User: The target is a cyanovirin-N domain-containing protein from Claviceps.

Target sequence: MHALNLLALLLPLAAANTHAQCDCMSWSEGQDWIHNAGLTQAVCNSSFYKNKAKFNPTTNRCEGLTNFWIDGKTWEDQCKSSGKGYVDAHGTHLKVGAAVGSCPDRP

Starting nanobody, numbered sequentially: QVQLQESGGGLVQAGGSLRLSCAASGNIGRSYAVGWYRQAPGKEREFVAGILRDNLVYADSVKGRFTISRDNAKNTVYLQMNSLKPEDTAVYYCAALNIDTRQKYWGQGTQVTVSS

Predicted starting complex, target first:
């Protein structure tokens, strides 16, 4: 007689995809993938991250403020959404051909 | 460290097909943008096609003729080249960019020659 023990799968692992800092990468026709500071700043300053994160012009990354961790999936979705049309720091209207998020792993 | 080795180049008549392979020595998972580039004599290296996670991107000049794919079990990225034209003649390079560390690694290149 064998009983199958129901071991604790009671809590799905929350996505541990949270980061202190992220940037957007973009691609456009005729170019390679680049780390796109203008798109990163536009996403970082958006209503989604306003008062939660701040753009760091030394690193060109969006950094979470105290006790705010950037969700990697959400960040990438915002890079893609804003990449379809955004305004850079100089007021120039831009778009890109494709976008992804880039978030270094936490230590 | 990632080492890349291209294969599958050669001589082909216009309208023909080739499949290039880019075998990686290390795991080129979610953090790597893998792409194919080409350089004809006397010209600058140009982007051809790339794969990053679920994103496939193509230069306009190859859309509909070339297909990039990945086989994770073999740690290999492919470029299927169909309907080849003489202007596709170039050395084709594979490159892998770690998007978190910003380090980029290149293969040695493979020659593709399309005769008319």
């Amino acid at each position: 007689m064998h009983a199958l023990n129901l071991l604790a799968l009671l809590l799905p692992l929350a996505a541990a995809n949270t980061h202190a800092q992220c940037d957007c990468m973009s691609w456009s026709e005729g170019q390679d993938w680049i780390h796109n500071a203008g798109l990163t700043q536009a996403v970082c300053n958006s209503s989604f991250y306003k008062n939660k994160a701040k753009f760091n012009p030394t690193t060109n990354r969006c950094e979470g403020l105290t006790n705010f961790w950037i969700d990697g999936k959400t960040w990438e979705d915002q890079c893609k959404s804003s990449g379809k049309g955004y305004v850079d720091a100089h007021g120039t209207h831009l778009k890109v051909g494709a976008a992804v998020g880039s978030c270094p792993d936490r230590p | 460290q990632v080492q890349l080795q291209e294969s599958g180049g050669g001589l082909v008549q216009a309208g023909g097909s080739l499949r290039l392979s880019c075998a990686a020595s290390g795991n080129i998972g979610r953090s790597y943008a893998v792409g194919w580039y080409r350089q004809a004599p006397g010209k600058e290296r140009e982007f051809v096609a790339g794969i990053l996670r679920d994103n496939l991107v193509y230069a306009d000049s190859v859309k509909g003729r070339f297909t990039i794919s990945r086989d994770n079990a073999k740690n290999t990225v492919y470029l299927q080249m169909n309907s080849l034209k003489p202007e596709d003649t170039a050395v084709y390079y594979c490159a892998a960019l770690n998007i978190d560390t910003r380090q980029k690694y290149w293969g040695q290149g493979t020659q593709v020659t399309v005769s008319s």

Advisor: All structures and binding effects discussed here are computed, not measured.

User: What happens with R53L and V57D in the binder's CDR2?

Advisor: Arg53 forms a salt bridge with target Glu76 and a hydrogen bond to the Gly101 backbone, while Val57 rests against target Trp27 and Trp33. The variant underperforms badly in silico and has no reliable pose. Losing the salt bridge or placing a charge against the tryptophans could each be responsible.

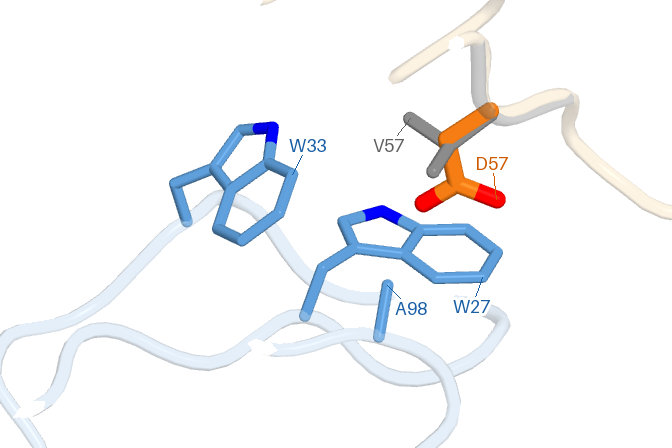
V57D overlaid on the earlier pose near Trp27, Trp33 and Ala98, with the old side chain gray, the new one orange and target residues blue. Here and below, any dashes link polar atoms that lie close in one sampled model; some don't hold up in repeat predictions, and the text doesn't count them.

User: What about N55V with L97Y?

Advisor: Asn55 in CDR2 hydrogen-bonds to target Lys80, and Leu97 in CDR3 grazes target Met25. The pair is predicted to be advantageous and becomes the best design so far. Val55 meets the target's Trp33 and Val100, while Tyr97 lies against its Met25 and His35, hydrogen-bonding to the histidine. Either mutation may help by covering more hydrophobic surface.

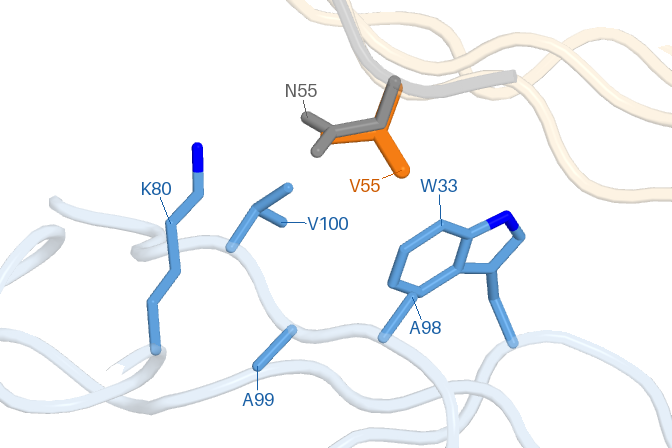
N55V with target Trp33, Lys80 and Val100.

User: How do V57S and R102K fare?

Advisor: Val57 now contacts target Trp27. Arg102 in CDR3 makes a salt bridge with target Asp23 and a hydrogen bond with His35. This variant is a poorer predicted binder. Ser57 still meets Trp27, but Lys102 loses both polar links while remaining near the target's positive Arg61. That loss may matter, as may serine's poorer match to an aromatic ring.

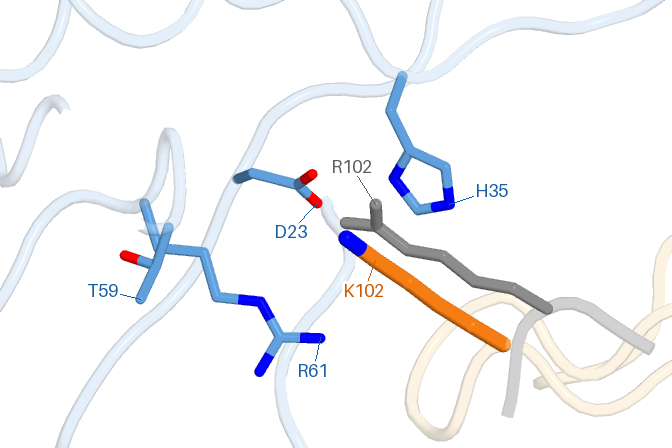
R102K with target Asp23, His35 and Arg61.

User: And L52F with A59P, both in CDR2?

Advisor: Leu52 sits against the target's Trp33 and Val100, and Ala59 only brushes its Glu29. Together the mutations are predicted to be damaging. Phe52 keeps Val100 but loses Trp33, and Pro59 makes only faint contacts. The ring may fit less well than leucine, or proline may strain the backbone.

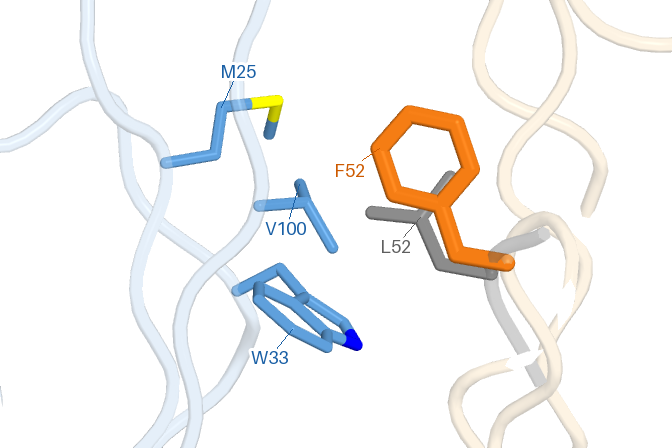
L52F with target Met25, Trp33 and Val100.

User: What comes of V57R with I99Y?

Advisor: Val57 leans on target Trp27. Ile99 in CDR3 contacts target Met25, and its backbone hydrogen-bonds to His35. The variant is a far poorer predicted binder, with no dependable pose. A charge at 57 or a bulky ring at 99 may disrupt these hydrophobic contacts.

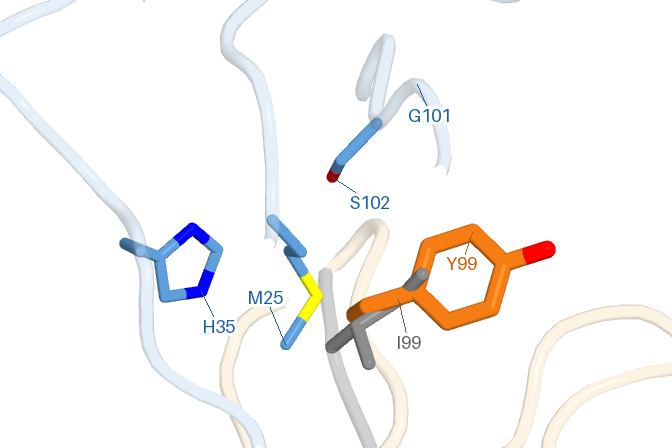
I99Y with target Met25, His35 and Ser102.

User: Suppose the mutations are R53G and I99E?

Advisor: Arg53 bonds to the backbone of target Gly101, and Ile99 lies against target Met25. The combination is predicted to be severely damaging, and no trustworthy pose emerges. Glycine removes the bonding side chain and glutamate brings charge to a nonpolar contact, so either could explain it.

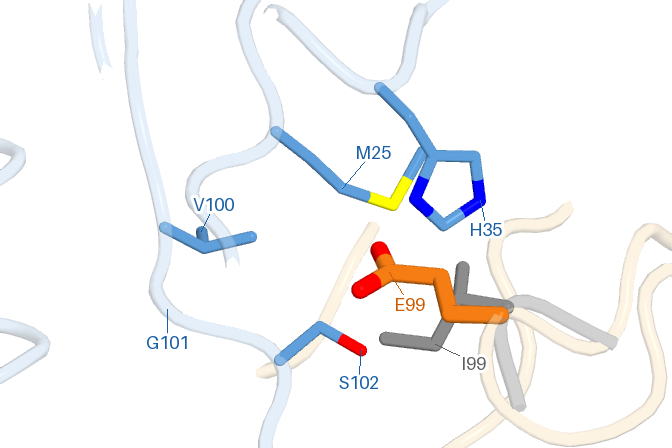
I99E overlaid on the earlier pose near target Met25, His35 and Val100.

User: What does D100E do alone?

Advisor: Asp100 in CDR3 only skims the target's Arg61, Ser102 and Pro104. The mutation is predicted to be tolerated, with little change, and is not kept. Glu100 reaches Pro104 more fully, but the longer acid apparently gains little from a nonpolar neighbor.

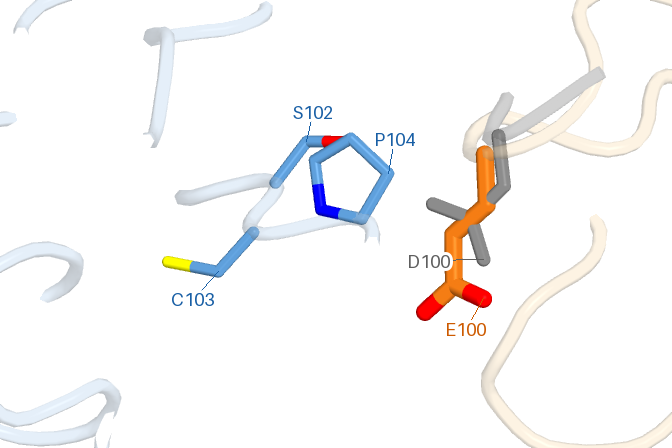
D100E with target Ser102, Cys103 and Pro104.

User: How about V55F with Y97L?

Advisor: Val55 contacts the target's Trp33 and Val100, and Tyr97 its Met25 and His35. The variant underperforms in silico. Phe55 only grazes Trp33, while Leu97 brushes Met25 and has no bond to His35. Both sites lose contact, so the cost cannot be assigned to one.

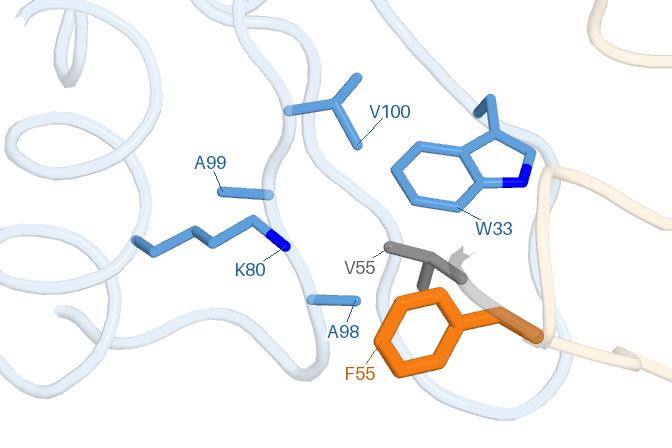
V55F with target Trp33, Lys80 and Val100.

User: What is the effect of L52P?

Advisor: Leu52 nestles against the target's Trp33 and Val100. Proline here makes a poorer predicted binder. It keeps both partners, but binder Val55 loses them, and Arg53 loses its bond to target Gly101. Proline's constrained backbone probably reshapes CDR2 at its neighbors' expense.

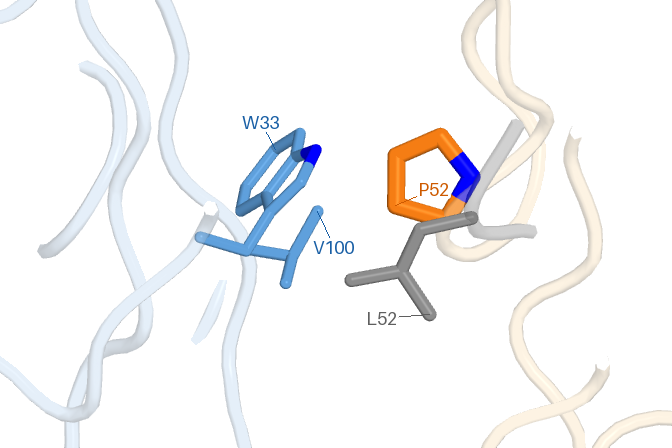
L52P with target Trp33 and Val100.

User: And D100N?

Advisor: Asp100 has only glancing contact with the target's Arg61, Ser102 and Pro104. The swap is predicted to be neutral and is not carried forward. Asn100 makes similarly light contacts and also brushes target Cys103, suggesting that the negative charge contributes little.

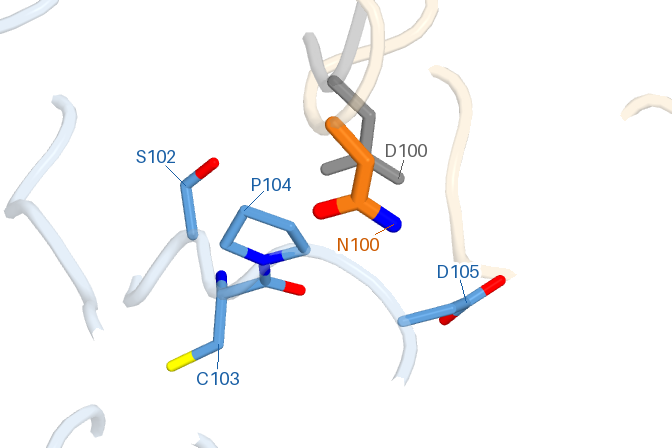
D100N with target Ser102, Cys103 and Pro104.

User: What happens with V57L and Y58F?

Advisor: Val57 contacts target Trp27, and its neighbor Tyr58 skims target Trp27 and Glu29. The pair underperforms the best design so far in silico. Leu57 reaches both Trp27 and Trp33, but Phe58 slips from Trp27 and binder Val55 loses target Val100. These losses may outweigh the gain, though the contacts give no clear explanation.

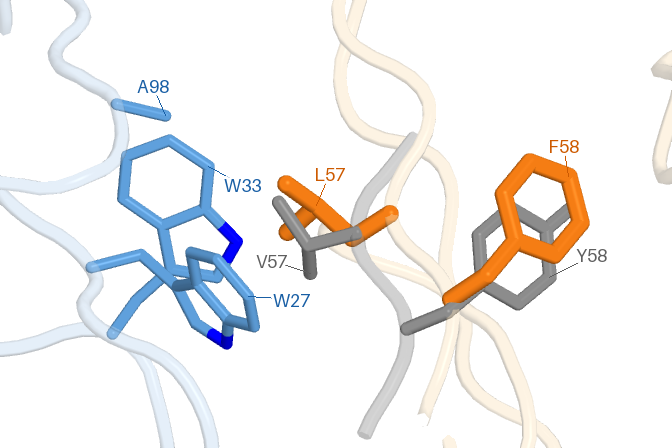
V57L and Y58F with target Trp27, Trp33 and Ala98.

User: How do D100Y and K104R in CDR3 compare?

Advisor: Asp100 lies loosely by the target's Arg61, Ser102 and Pro104, while Lys104 forms a salt bridge with its Asp32. This variant outperforms in silico and becomes the best design so far. Tyr100 settles against target Cys103 and Pro104 and hydrogen-bonds to the Cys103 backbone, whereas Arg104 only grazes Asp32. The ring's broader contact is a plausible cause, but neither mutation is tested alone.

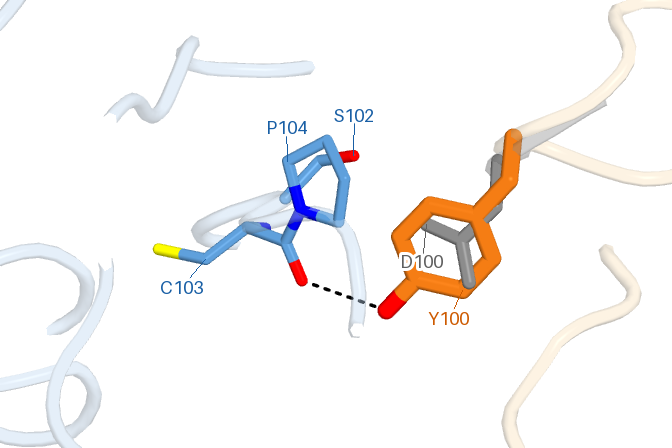
D100Y with target Ser102, Cys103 and Pro104.

User: What about V57Y?

Advisor: Val57 rests on target Trp27. Tyrosine gives a better predicted binder and is carried forward. It spans the target's Trp27, Trp33 and Ala98 and hydrogen-bonds to Trp33, so an aromatic ring with a polar tip seems to suit this patch. The pose also shifts: binder Tyr97 replaces Tyr37 against target Asp32, and Ile99 gains target Trp33 as Val55 loses it.

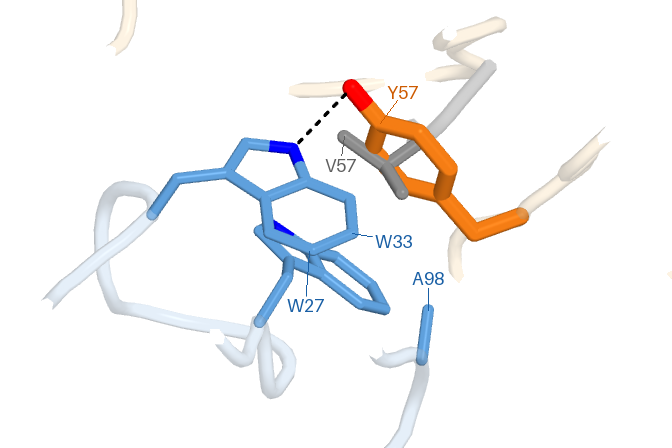
V57Y with target Trp27, Trp33 and Ala98.

User: What do Y58V and Y97S do?

Advisor: Tyr58 lightly touches target Trp27, and Tyr97 now lies against target Asp32. The predicted damage is large. Neither new residue holds a steady contact, and the pose moves, breaking binder Asp54's salt bridge with target Lys80 and Asp60's backbone bond to target Glu29. One or both rings may help hold the binder in position.

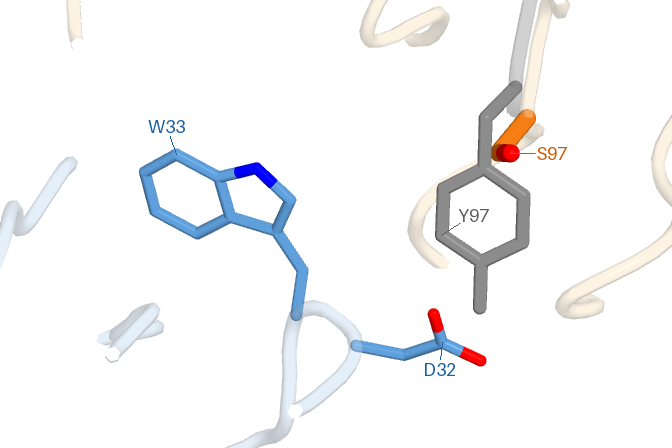
Y97S with target Asp32 and Trp33.

User: And A59L?

Advisor: Ala59 just reaches target Glu29. The variant underperforms in silico. Leu59 presses more closely against the glutamate, but a greasy side chain may hinder that acid's access to water without offering it a polar partner.

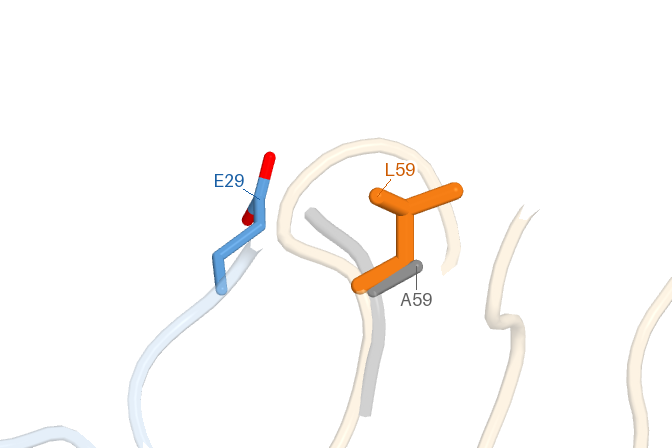
A59L with target Glu29.

User: What does Y97L do on its own?

Advisor: Tyr97 rests against target Asp32. With leucine, the design is a much poorer predicted binder. Leu97 scarcely reaches Asp32, and binder Tyr100 loses its contact with target Ser102. This isolates the importance of Tyr97 in this design, where its ring probably both covers the target and supports CDR3.

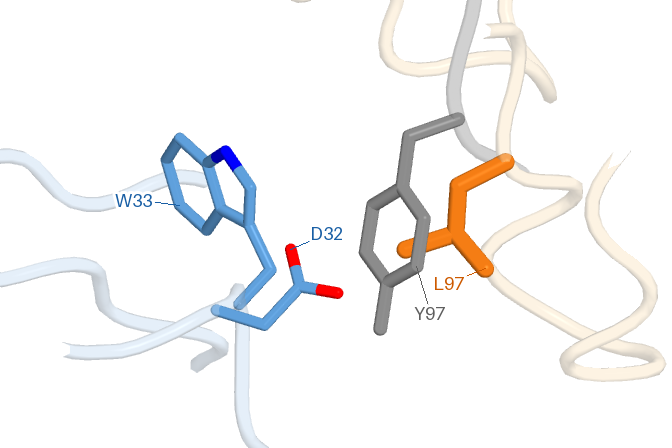
Y97L with target Asp32 and Trp33.

User: Which design is best overall?

Advisor: The one carrying N55V, V57Y, L97Y, D100Y and K104R. It is a far better predicted binder than the start, with a confidently modelled interface.

Final sequence: QVQLQESGGGLVQAGGSLRLSCAASGNIGRSYAVGWYRQAPGKEREFVAGILRDVLYYADSVKGRFTISRDNAKNTVYLQMNSLKPEDTAVYYCAAYNIYTRQRYWGQGTQVTVSS

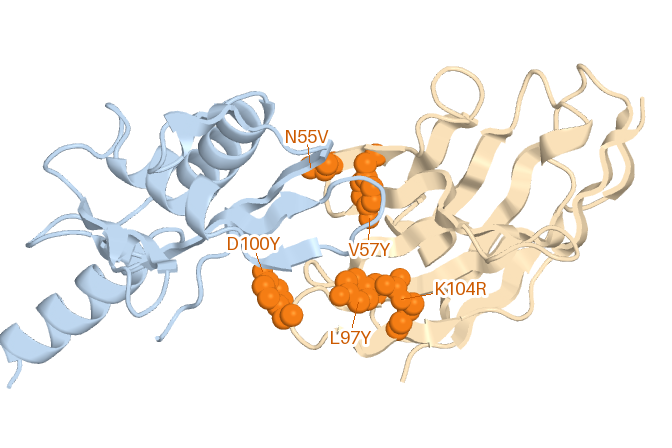
The final complex, with the target pale blue, the binder pale orange and side chains that differ from the start as orange spheres.

User: What does this target want from a binder?

Advisor: The predictions favor hydrophobic and aromatic cover for the target's strand residues Met25, Trp27, Trp33 and Val100. Binder Tyr57 spans the tryptophans, supported by Phe47, Leu52 and Ile99. In CDR3, Tyr97 meets target Asp32, and Tyr100 ends up against target Met25, His35 and Ser102. The evidence is clearest for tyrosine at 57 and 97, where single mutations show its value.

Complementary charges surround this patch in the final model. Binder Arg30 and Arg53 pair with target Glu76, Asp54 with target Lys80, and Arg104 with target Asp32, though none of these salt bridges is tested alone. Compact Val55 also lies against Lys80.

The predictions argue against proline at binder position 52, leucine at 59 and smaller replacements for Tyr97. On the weaker evidence of paired mutations, they also discourage removing Arg53, putting charge at 57 or 99, and placing bulky rings at 52, 55 or 99.